The surface the binder covers is made of helices and adjoining loops, with nonpolar side chains set among polar and charged ones. It belongs to the target, a YgjP-like metallopeptidase domain-containing protein from the Patescibacteria group, and the sequence shown may be a single domain. The binder is a nanobody, with recognition loops CDR1, CDR2 and CDR3. All structures and binding outcomes here are computed predictions, not measurements.

Target: MDSNPYAPQGLARFRHRAKHLVLSRLAHYNALYGFRWERVSIRDQRTRWGSCSSTGTLSFNWRIAVIPAELADYVIVHELCHLKHLDHSSDFWAMVERAIPHHRACRRALRQIDRLIASRV

Starting nanobody: EVQLVESGGGLVQAGGSLGLSCSASGLKIANNWMGWYRQAPGKQREFVARITTDGTTFYADTVKGRFTISRDNAKNTVYLQMNSLKPEDTAVYYCSSWQFYNKDYWGQGTLVTVSS

Structure prediction before any mutation:
Amino acid sequence: MDSNPYAPQGLARFRHRAKHLVLSRLAHYNALYGFRWERVSIRDQRTRWGSCSSTGTLSFNWRIAVIPAELADYVIVHELCHLKHLDHSSDFWAMVERAIPHHRACRRALRQIDRLIASRV
Amino acid sequence: EVQLVESGGGLVQAGGSLGLSCSASGLKIANNWMGWYRQAPGKQREFVARITTDGTTFYADTVKGRFTISRDNAKNTVYLQMNSLKPEDTAVYYCSSWQFYNKDYWGQGTLVTVSS
């Protein structure tokens, strides 16, 4: 029995919940932006919460299903905005800010969680 | 055994102010993310405010600028200062704790009624 929350078991346990959450919140926020994505993928990435490929695949860490909802929303909006801007320019952050004005606080809080995940190796 | 006990609820006129307290036992608030949620009759519980262990704060858009979350680690107590209250702020307010690998804890709630 594997009790390590960083093991692939977490992905298996939370995949459907994470995907349902992400699809629901993407639809909600995309009312503001009107973007299109090709695919949503749920992954076990220890070093990032999400990513957006140049081909329109949005990827999210399964742990998005277990963090506070306001942080999950920030991650989702962050990757949604990468459909327009693949960099972290001022234009990118202005776009994120339209939905998540407090995004700097979200980033700071996620770094705290990142440290907790890293310390459980 | 963890207990979160809210106090300070009551009746207040619109435009008024009210301070809520959440006294914790069985956990140290210094080591937990603490928060406030509220639930109006017939509605889903909604997020109000949160303070992380390093003091970072979050607010729902509906309360930003009017409410302030704070804490006193020595008293193991979390506060919610509510200013410029509106009738739509009427709800039962719940204190909560969150830690990544632990279950959430909830208080019993305290009723806040804002009259017009």

Numbering runs sequentially along each chain, without an antibody scheme. Substitutions are always in the binder. Each variant is built on and compared with the running best, initially the starting nanobody, which the calculation cannot place reliably on the target.

Problem: What happens when Thr52 changes to Val and Asp54 to Thr in CDR2?

Solution: The calculation disfavors the pair. A hydroxyl is lost at 52 and a charge at 54, but neither design has a dependable pose, so contacts offer no explanation. The start remains the running best.

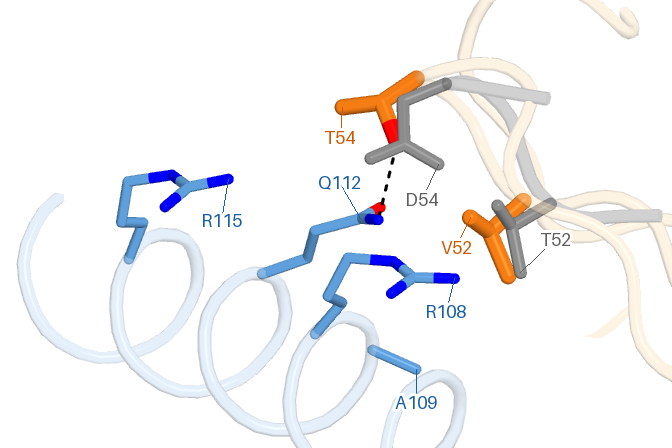
Thr52 to Val and Asp54 to Thr, with old side chains gray, new ones orange and target residues, including Ala109 and Gln112, blue. In every panel, a dashed line is a polar contact in that particular model; the text goes by what most predictions agree on, which may be fewer bonds.

Problem: How do Thr57 to Ser and Phe58 to Val, also in CDR2, fare?

Solution: They are predicted to impair binding and are dropped. Both side chains shrink, but the placement stays uncertain and the cause is unknown.

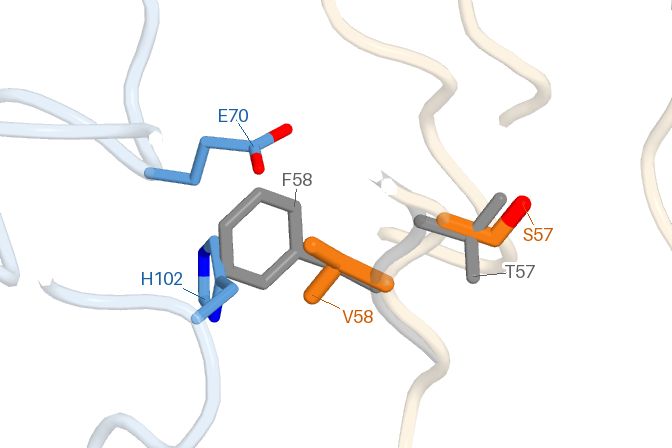
Thr57 to Ser and Phe58 to Val near target Glu70 and His102, with the old binder laid onto the new pose.

Problem: What does Tyr101 to Arg do in CDR3?

Solution: It is expected to enhance affinity and gives a new running best. A credible pose appears, with the arginine against target Tyr6. Arginine's long, flat-tipped side chain suits an aromatic neighbor, which may outweigh repulsion from nearby target Arg120.

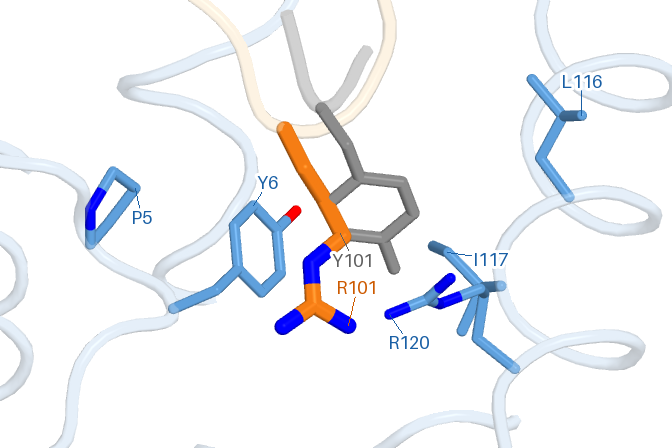
Tyr101 to Arg, with target Tyr6, Leu116 and Arg120.

Problem: What follows from Phe58 to Leu in CDR2 with Asn102 to Gly in CDR3?

Solution: The pair is favored by the calculation and carried forward. Phe58 lay against target Glu70, Leu71, Ala105 and Ala109, while the smaller leucine meets Ala105, Cys106 and Ala109. Binder position 102 has no lasting contact either way. Binder Phe100 reaches target Val121, and Arg101 is no longer close to the like charge of target Arg120. Either substitution could be responsible.

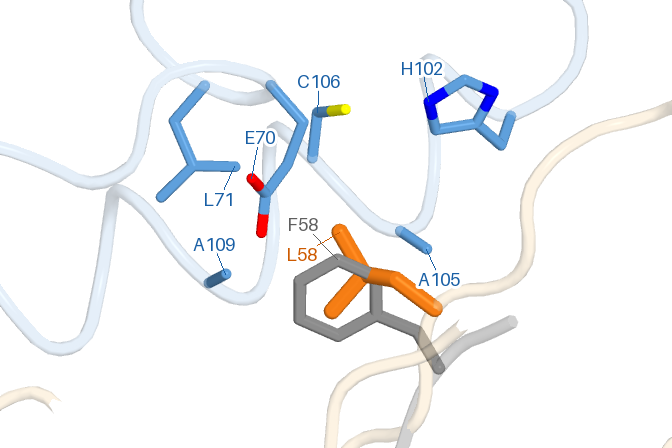
Phe58 to Leu, with target Glu70, Leu71, Ala105, Cys106 and Ala109.

Problem: What is the effect of Ala30 to Lys in CDR1 with Thr52 to Leu in CDR2?

Solution: Binding is predicted to improve, and this becomes the running best. The contacts do not show why. Position 30 never engages the target steadily, leucine only grazes target Gln112 where threonine packed and hydrogen-bonded, and binder Phe100 leaves target Val121.

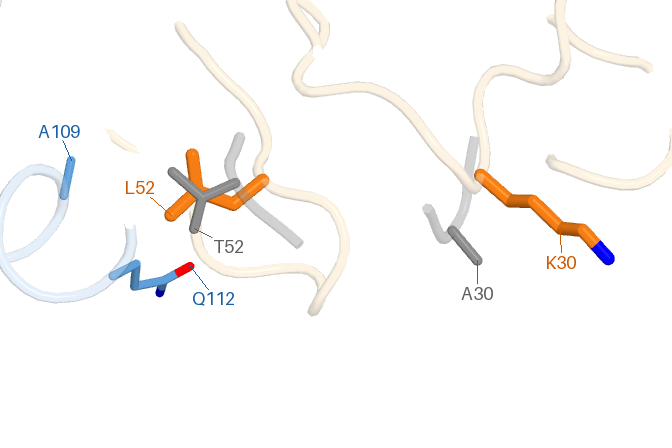
Ala30 to Lys and Thr52 to Leu, with target Ala109 and Gln112.

Problem: What if Arg50 becomes Leu and Leu52 becomes Gly in CDR2?

Solution: Affinity is expected to fall sharply, so neither is kept. Arg50 rested on target Pro68 and formed a salt bridge with Glu70, which leucine cannot do. Glycine removes a light touch on target Gln112. No reliable pose remains.

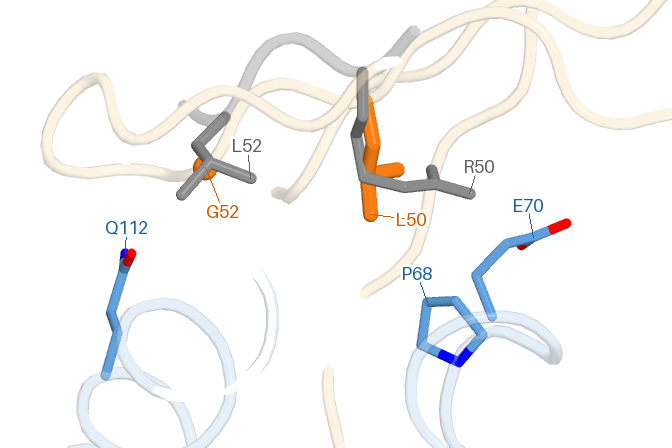
Arg50 to Leu and Leu52 to Gly, with target Pro68, Glu70 and Gln112.

Problem: How does the binder respond to Thr56 to Val in CDR2 with Arg101 to Phe in CDR3?

Solution: The calculation strongly disfavors the variant, and it is set aside. Val56 trades a faint contact with target Gln112 for packing against Arg108. Phe101 lies against target Tyr6 and Arg120, as arginine does in the running best, but without the charge repulsion. Binder Trp33 gains a hydrogen bond to target Gln112. These seemingly helpful changes leave the result unexplained.

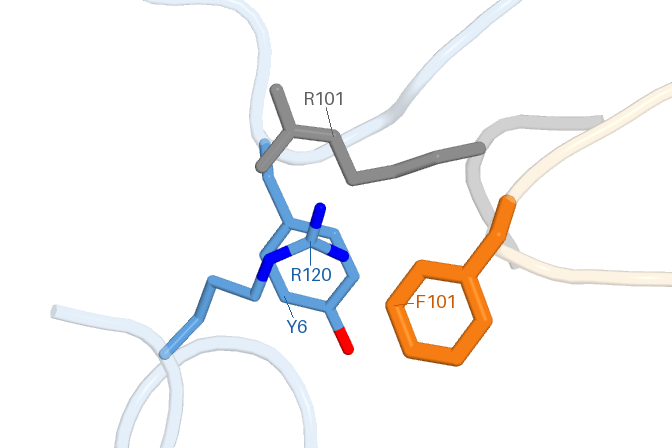
Arg101 to Phe, with target Tyr6 and Arg120.

Problem: What comes of Trp33 to Asn in CDR1 with Arg101 to Tyr in CDR3?

Solution: They are predicted to impair binding severely and are discarded. Trp33 spanned target Pro68, Leu71, Ala109, Gln112 and Ile113, a mostly nonpolar patch ill suited to a small amide. Tyrosine also undoes the earlier favorable change at 101, so both may contribute to the loss of a defined pose.

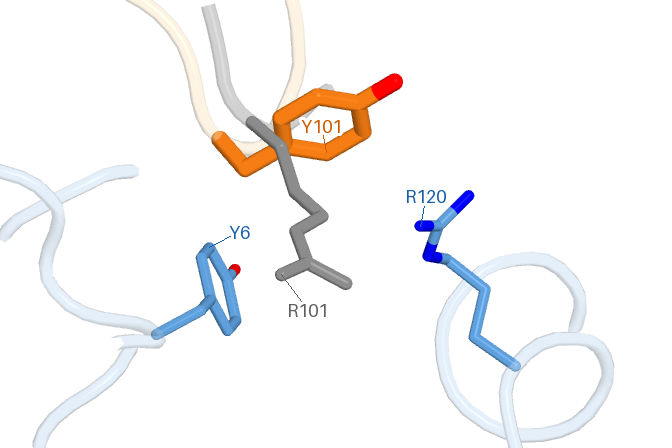
Arg101 to Tyr near target Tyr6 and Arg120, with the variant laid onto the earlier design's pose.

Problem: How do Leu52 to Asn and Leu58 to Phe in CDR2 compare with the running best?

Solution: They are expected to reduce affinity greatly, and both leucines stay. Leu52 brushed target Gln112 and Leu58 sat against Ala105, whereas the variant cannot be placed with confidence. An earlier design held a pose with Phe58, so the ring alone may not explain this.

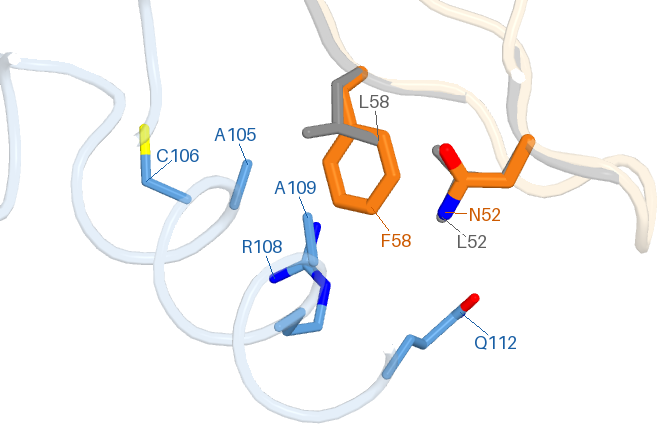
Leu52 to Asn and Leu58 to Phe near target Ala105, Ala109 and Gln112, with the variant laid onto the earlier design's pose.

Problem: What does Arg50 to Asn do by itself in CDR2?

Solution: It is heavily disfavored by the calculation and is not kept. Arginine's contact with target Pro68 and salt bridge to Glu70 give way to an uncertain pose. Asparagine is polar but short and neutral, which suggests that this site needs reach, positive charge or both.

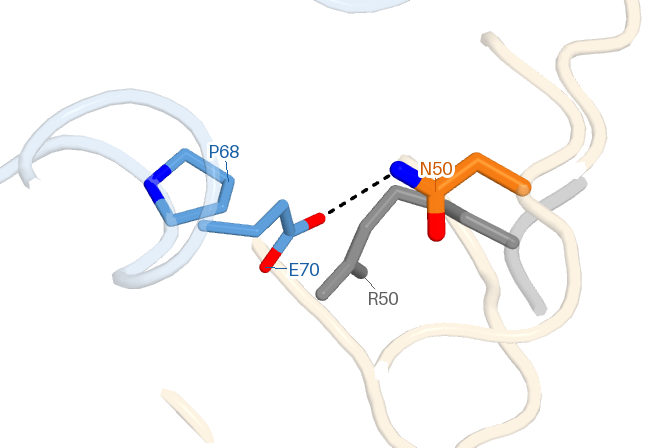
Arg50 to Asn, with target Pro68 and Glu70.

Problem: What happens with Leu58 to Ala and Tyr59 to Asn in CDR2?

Solution: Predicted binding is much impaired, and the running best stands. Leu58 met target Ala105 and Tyr59 skimmed target His102. Trimming both plausibly removes useful nonpolar surface, and the binder no longer settles into a clear position.

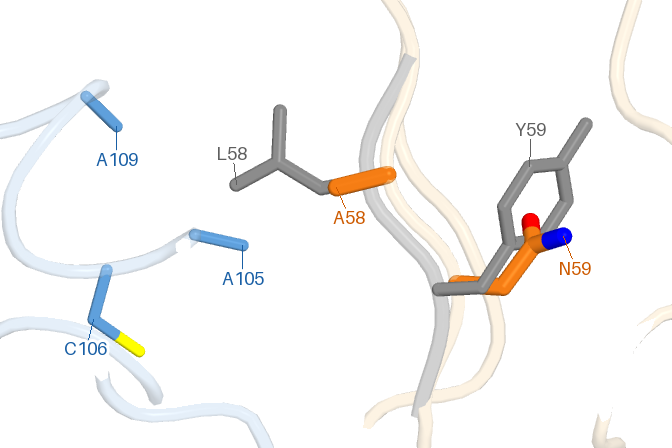
Leu58 to Ala and Tyr59 to Asn near target Ala105, Cys106 and Ala109, with the variant laid onto the earlier design's pose.

Problem: How does CDR2 take Leu52 to Gln with Thr56 to Pro?

Solution: A large reduction in affinity is expected, and the pair is dropped. Both old residues only grazed target Gln112, too little to explain why the pose becomes unreliable. Proline restricts the backbone and might distort the loop, but it is not tested alone.

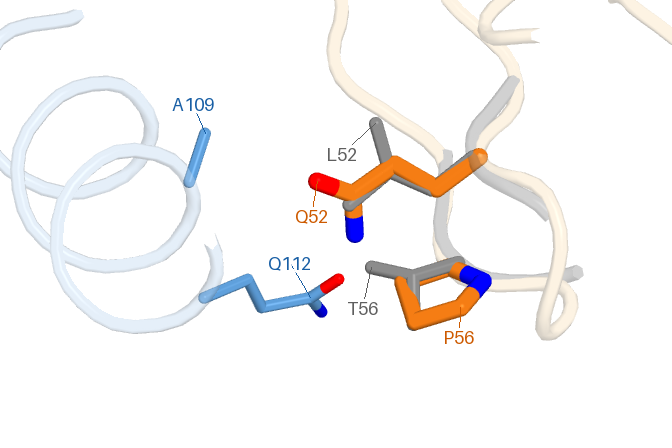
Leu52 to Gln and Thr56 to Pro near target Ala109 and Gln112, with the variant laid onto the earlier design's pose.

Problem: What does Trp33 to Thr do by itself in CDR1?

Solution: It is predicted to impair binding greatly, so tryptophan stays. No trustworthy pose survives. Threonine is probably too small to replace the broad ring that covered target Pro68, Leu71, Ala109, Gln112 and Ile113.

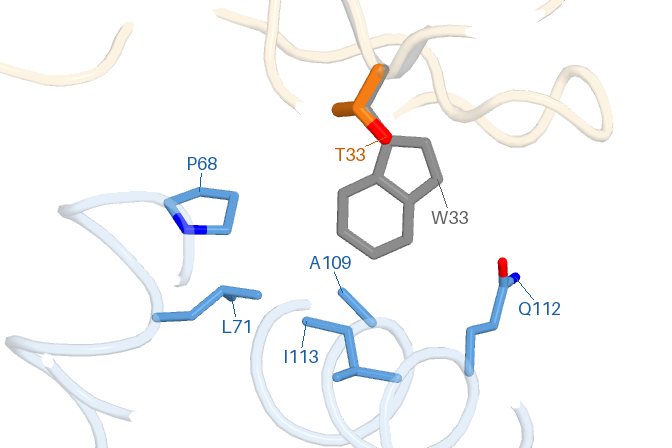
Trp33 to Thr near target Pro68, Leu71, Ala109, Gln112 and Ile113, with the variant laid onto the earlier design's pose.

Problem: What results from Asp54 to Ser in CDR2 with Arg101 to Phe in CDR3?

Solution: The calculation disfavors them by a wide margin, and neither is retained. Serine keeps aspartate's hydrogen bond to target Gln112, and phenylalanine keeps the contacts with Tyr6 and Arg120. Binder Trp98 gains packing against target Val66, while Phe100 shifts from target Leu116 to Tyr6. The contacts give no clear cause, though both variants with Phe101 fare poorly.

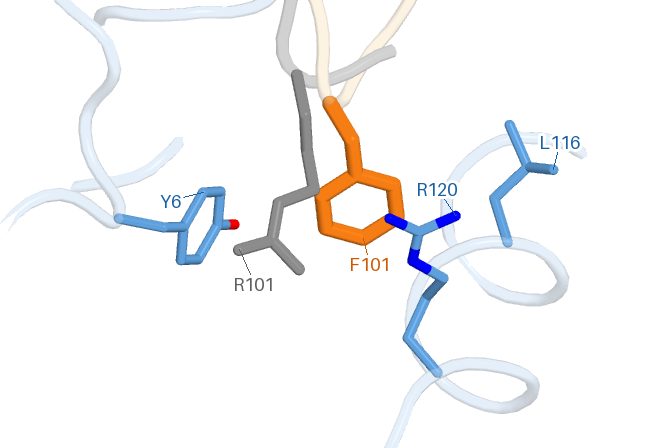
Arg101 to Phe, with target Tyr6, Leu116 and Arg120.

Problem: What about Thr56 to Ser with Leu58 to Ile in CDR2?

Solution: The pair is expected to enhance affinity and becomes the running best. Serine brushes target Gln112 as threonine did. Isoleucine keeps leucine's contact with target Ala105 and adds His102, while binder Tyr37 gains a hydrogen bond to the backbone of target Ala69. Branching nearer the backbone may fit better at 58, although the two substitutions cannot be separated.

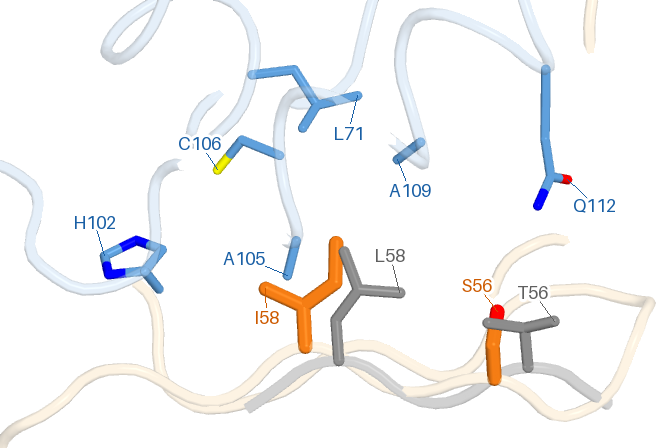
Thr56 to Ser and Leu58 to Ile, with target His102, Ala105 and Gln112.

Problem: How do Arg50 to Leu and Asp54 to Glu fare in CDR2?

Solution: The calculation strongly disfavors them, leaving the running best unchanged. Arg50 engaged target Pro68 and Glu70, and Asp54 hydrogen-bonded to Gln112, but the variant has no dependable placement. Losing the arginine could suffice, so the longer acid's effect is unknown.

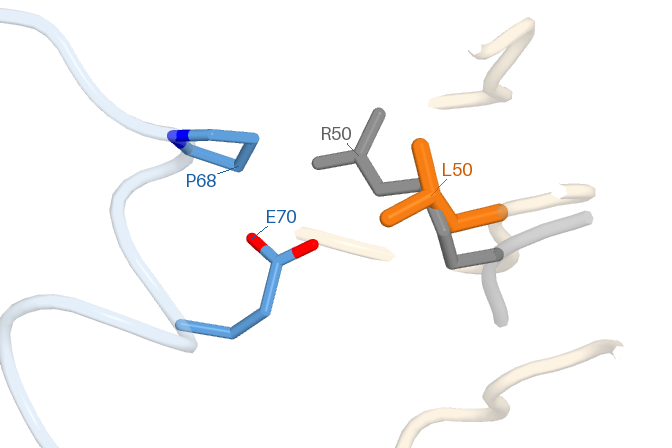
Arg50 to Leu, with target Pro68 and Glu70.

Problem: What follows from Arg50 to Pro in CDR2 with Arg101 to His in CDR3?

Solution: Binding is predicted to be far weaker, and both arginines stay. Proline hardly reaches target Glu70, giving up the salt bridge and the Pro68 contact. Histidine keeps target Tyr6 and adds Arg120. In the binder framework, Tyr37 swaps its hydrogen bond to target Ala69 for packing against Glu70, and Gln44 loses its hydrogen bond to target Arg25. These lost polar links plausibly contribute.

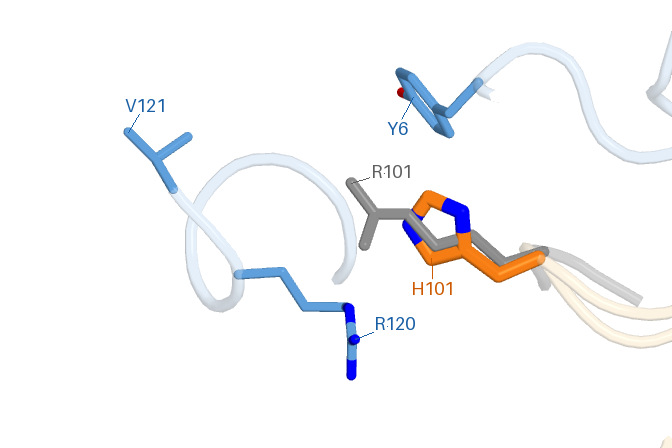
Arg101 to His, with target Tyr6, Arg120 and Val121.

Problem: What is the effect of Ile58 to Trp in CDR2 with Trp98 to Leu in CDR3?

Solution: They are expected to reduce affinity steeply and are not adopted. Ile58 fitted against target His102 and Ala105, where tryptophan may be too bulky. Trp98 lay against target Ile67, Pro68 and Ile113 and hydrogen-bonded to the Val66 backbone, and leucine lacks both its breadth and its ring NH. Either change could account for the unresolved pose.

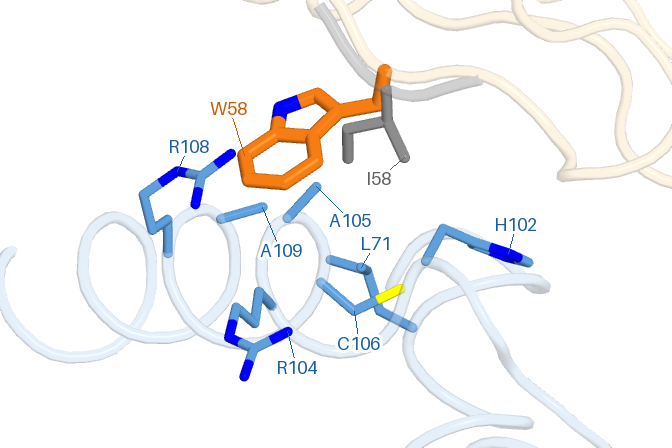
Ile58 to Trp near target His102, Ala105 and Ala109, with the variant laid onto the earlier design's pose.

The best design overall carries Ala30 to Lys, Thr52 to Leu, Thr56 to Ser, Phe58 to Ile, Tyr101 to Arg and Asn102 to Gly. It has a confidently modelled interface and is predicted to bind far better than the start.

Final nanobody: EVQLVESGGGLVQAGGSLGLSCSASGLKIKNNWMGWYRQAPGKQREFVARILTDGSTIYADTVKGRFTISRDNAKNTVYLQMNSLKPEDTAVYYCSSWQFRGKDYWGQGTLVTVSS

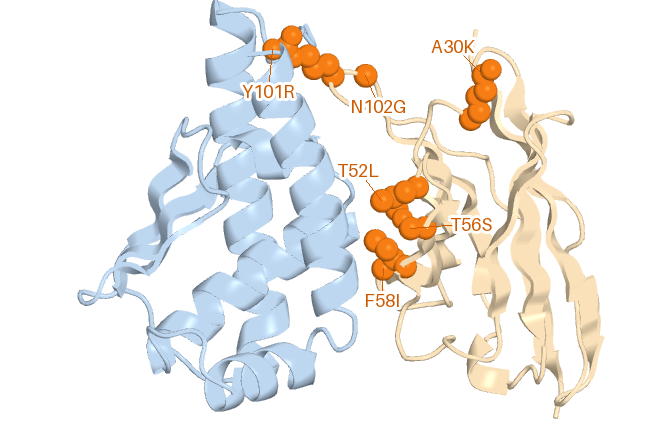
The whole final complex, with the target pale blue, the binder pale orange and side chains that differ from the start as orange spheres.

Against this target, the predictions favor broad aromatic cover of the nonpolar patch. Binder Trp33 lies over target Pro68, Ala109, Gln112 and Ile113, Trp98 over Ile67, Pro68 and Ile113, and Phe100 over Ile113, Leu116 and Ile117. They also favor a long, positive side chain at binder position 50, facing target Glu70. Single substitutions support Trp33 and Arg50, as well as Arg101 over tyrosine beside target Tyr6.

With less certainty, they favor medium-sized aliphatic side chains in CDR2, with Ile58 against target His102 and Ala105, and Leu52 ending up against Ala109. Binder Asp54 hydrogen-bonds to target Gln112. The framework takes part too: Tyr37 hydrogen-bonds to target Ala69 and Glu70, Gln44 to Arg25, and Phe47 rests against Glu70 and His102.

The calculations argue against shrinking Trp33 or removing the charge at 50. From paired substitutions only, they also discourage replacing Trp98 with leucine, putting a ring in place of Arg101, or using a very small or very bulky residue at 58.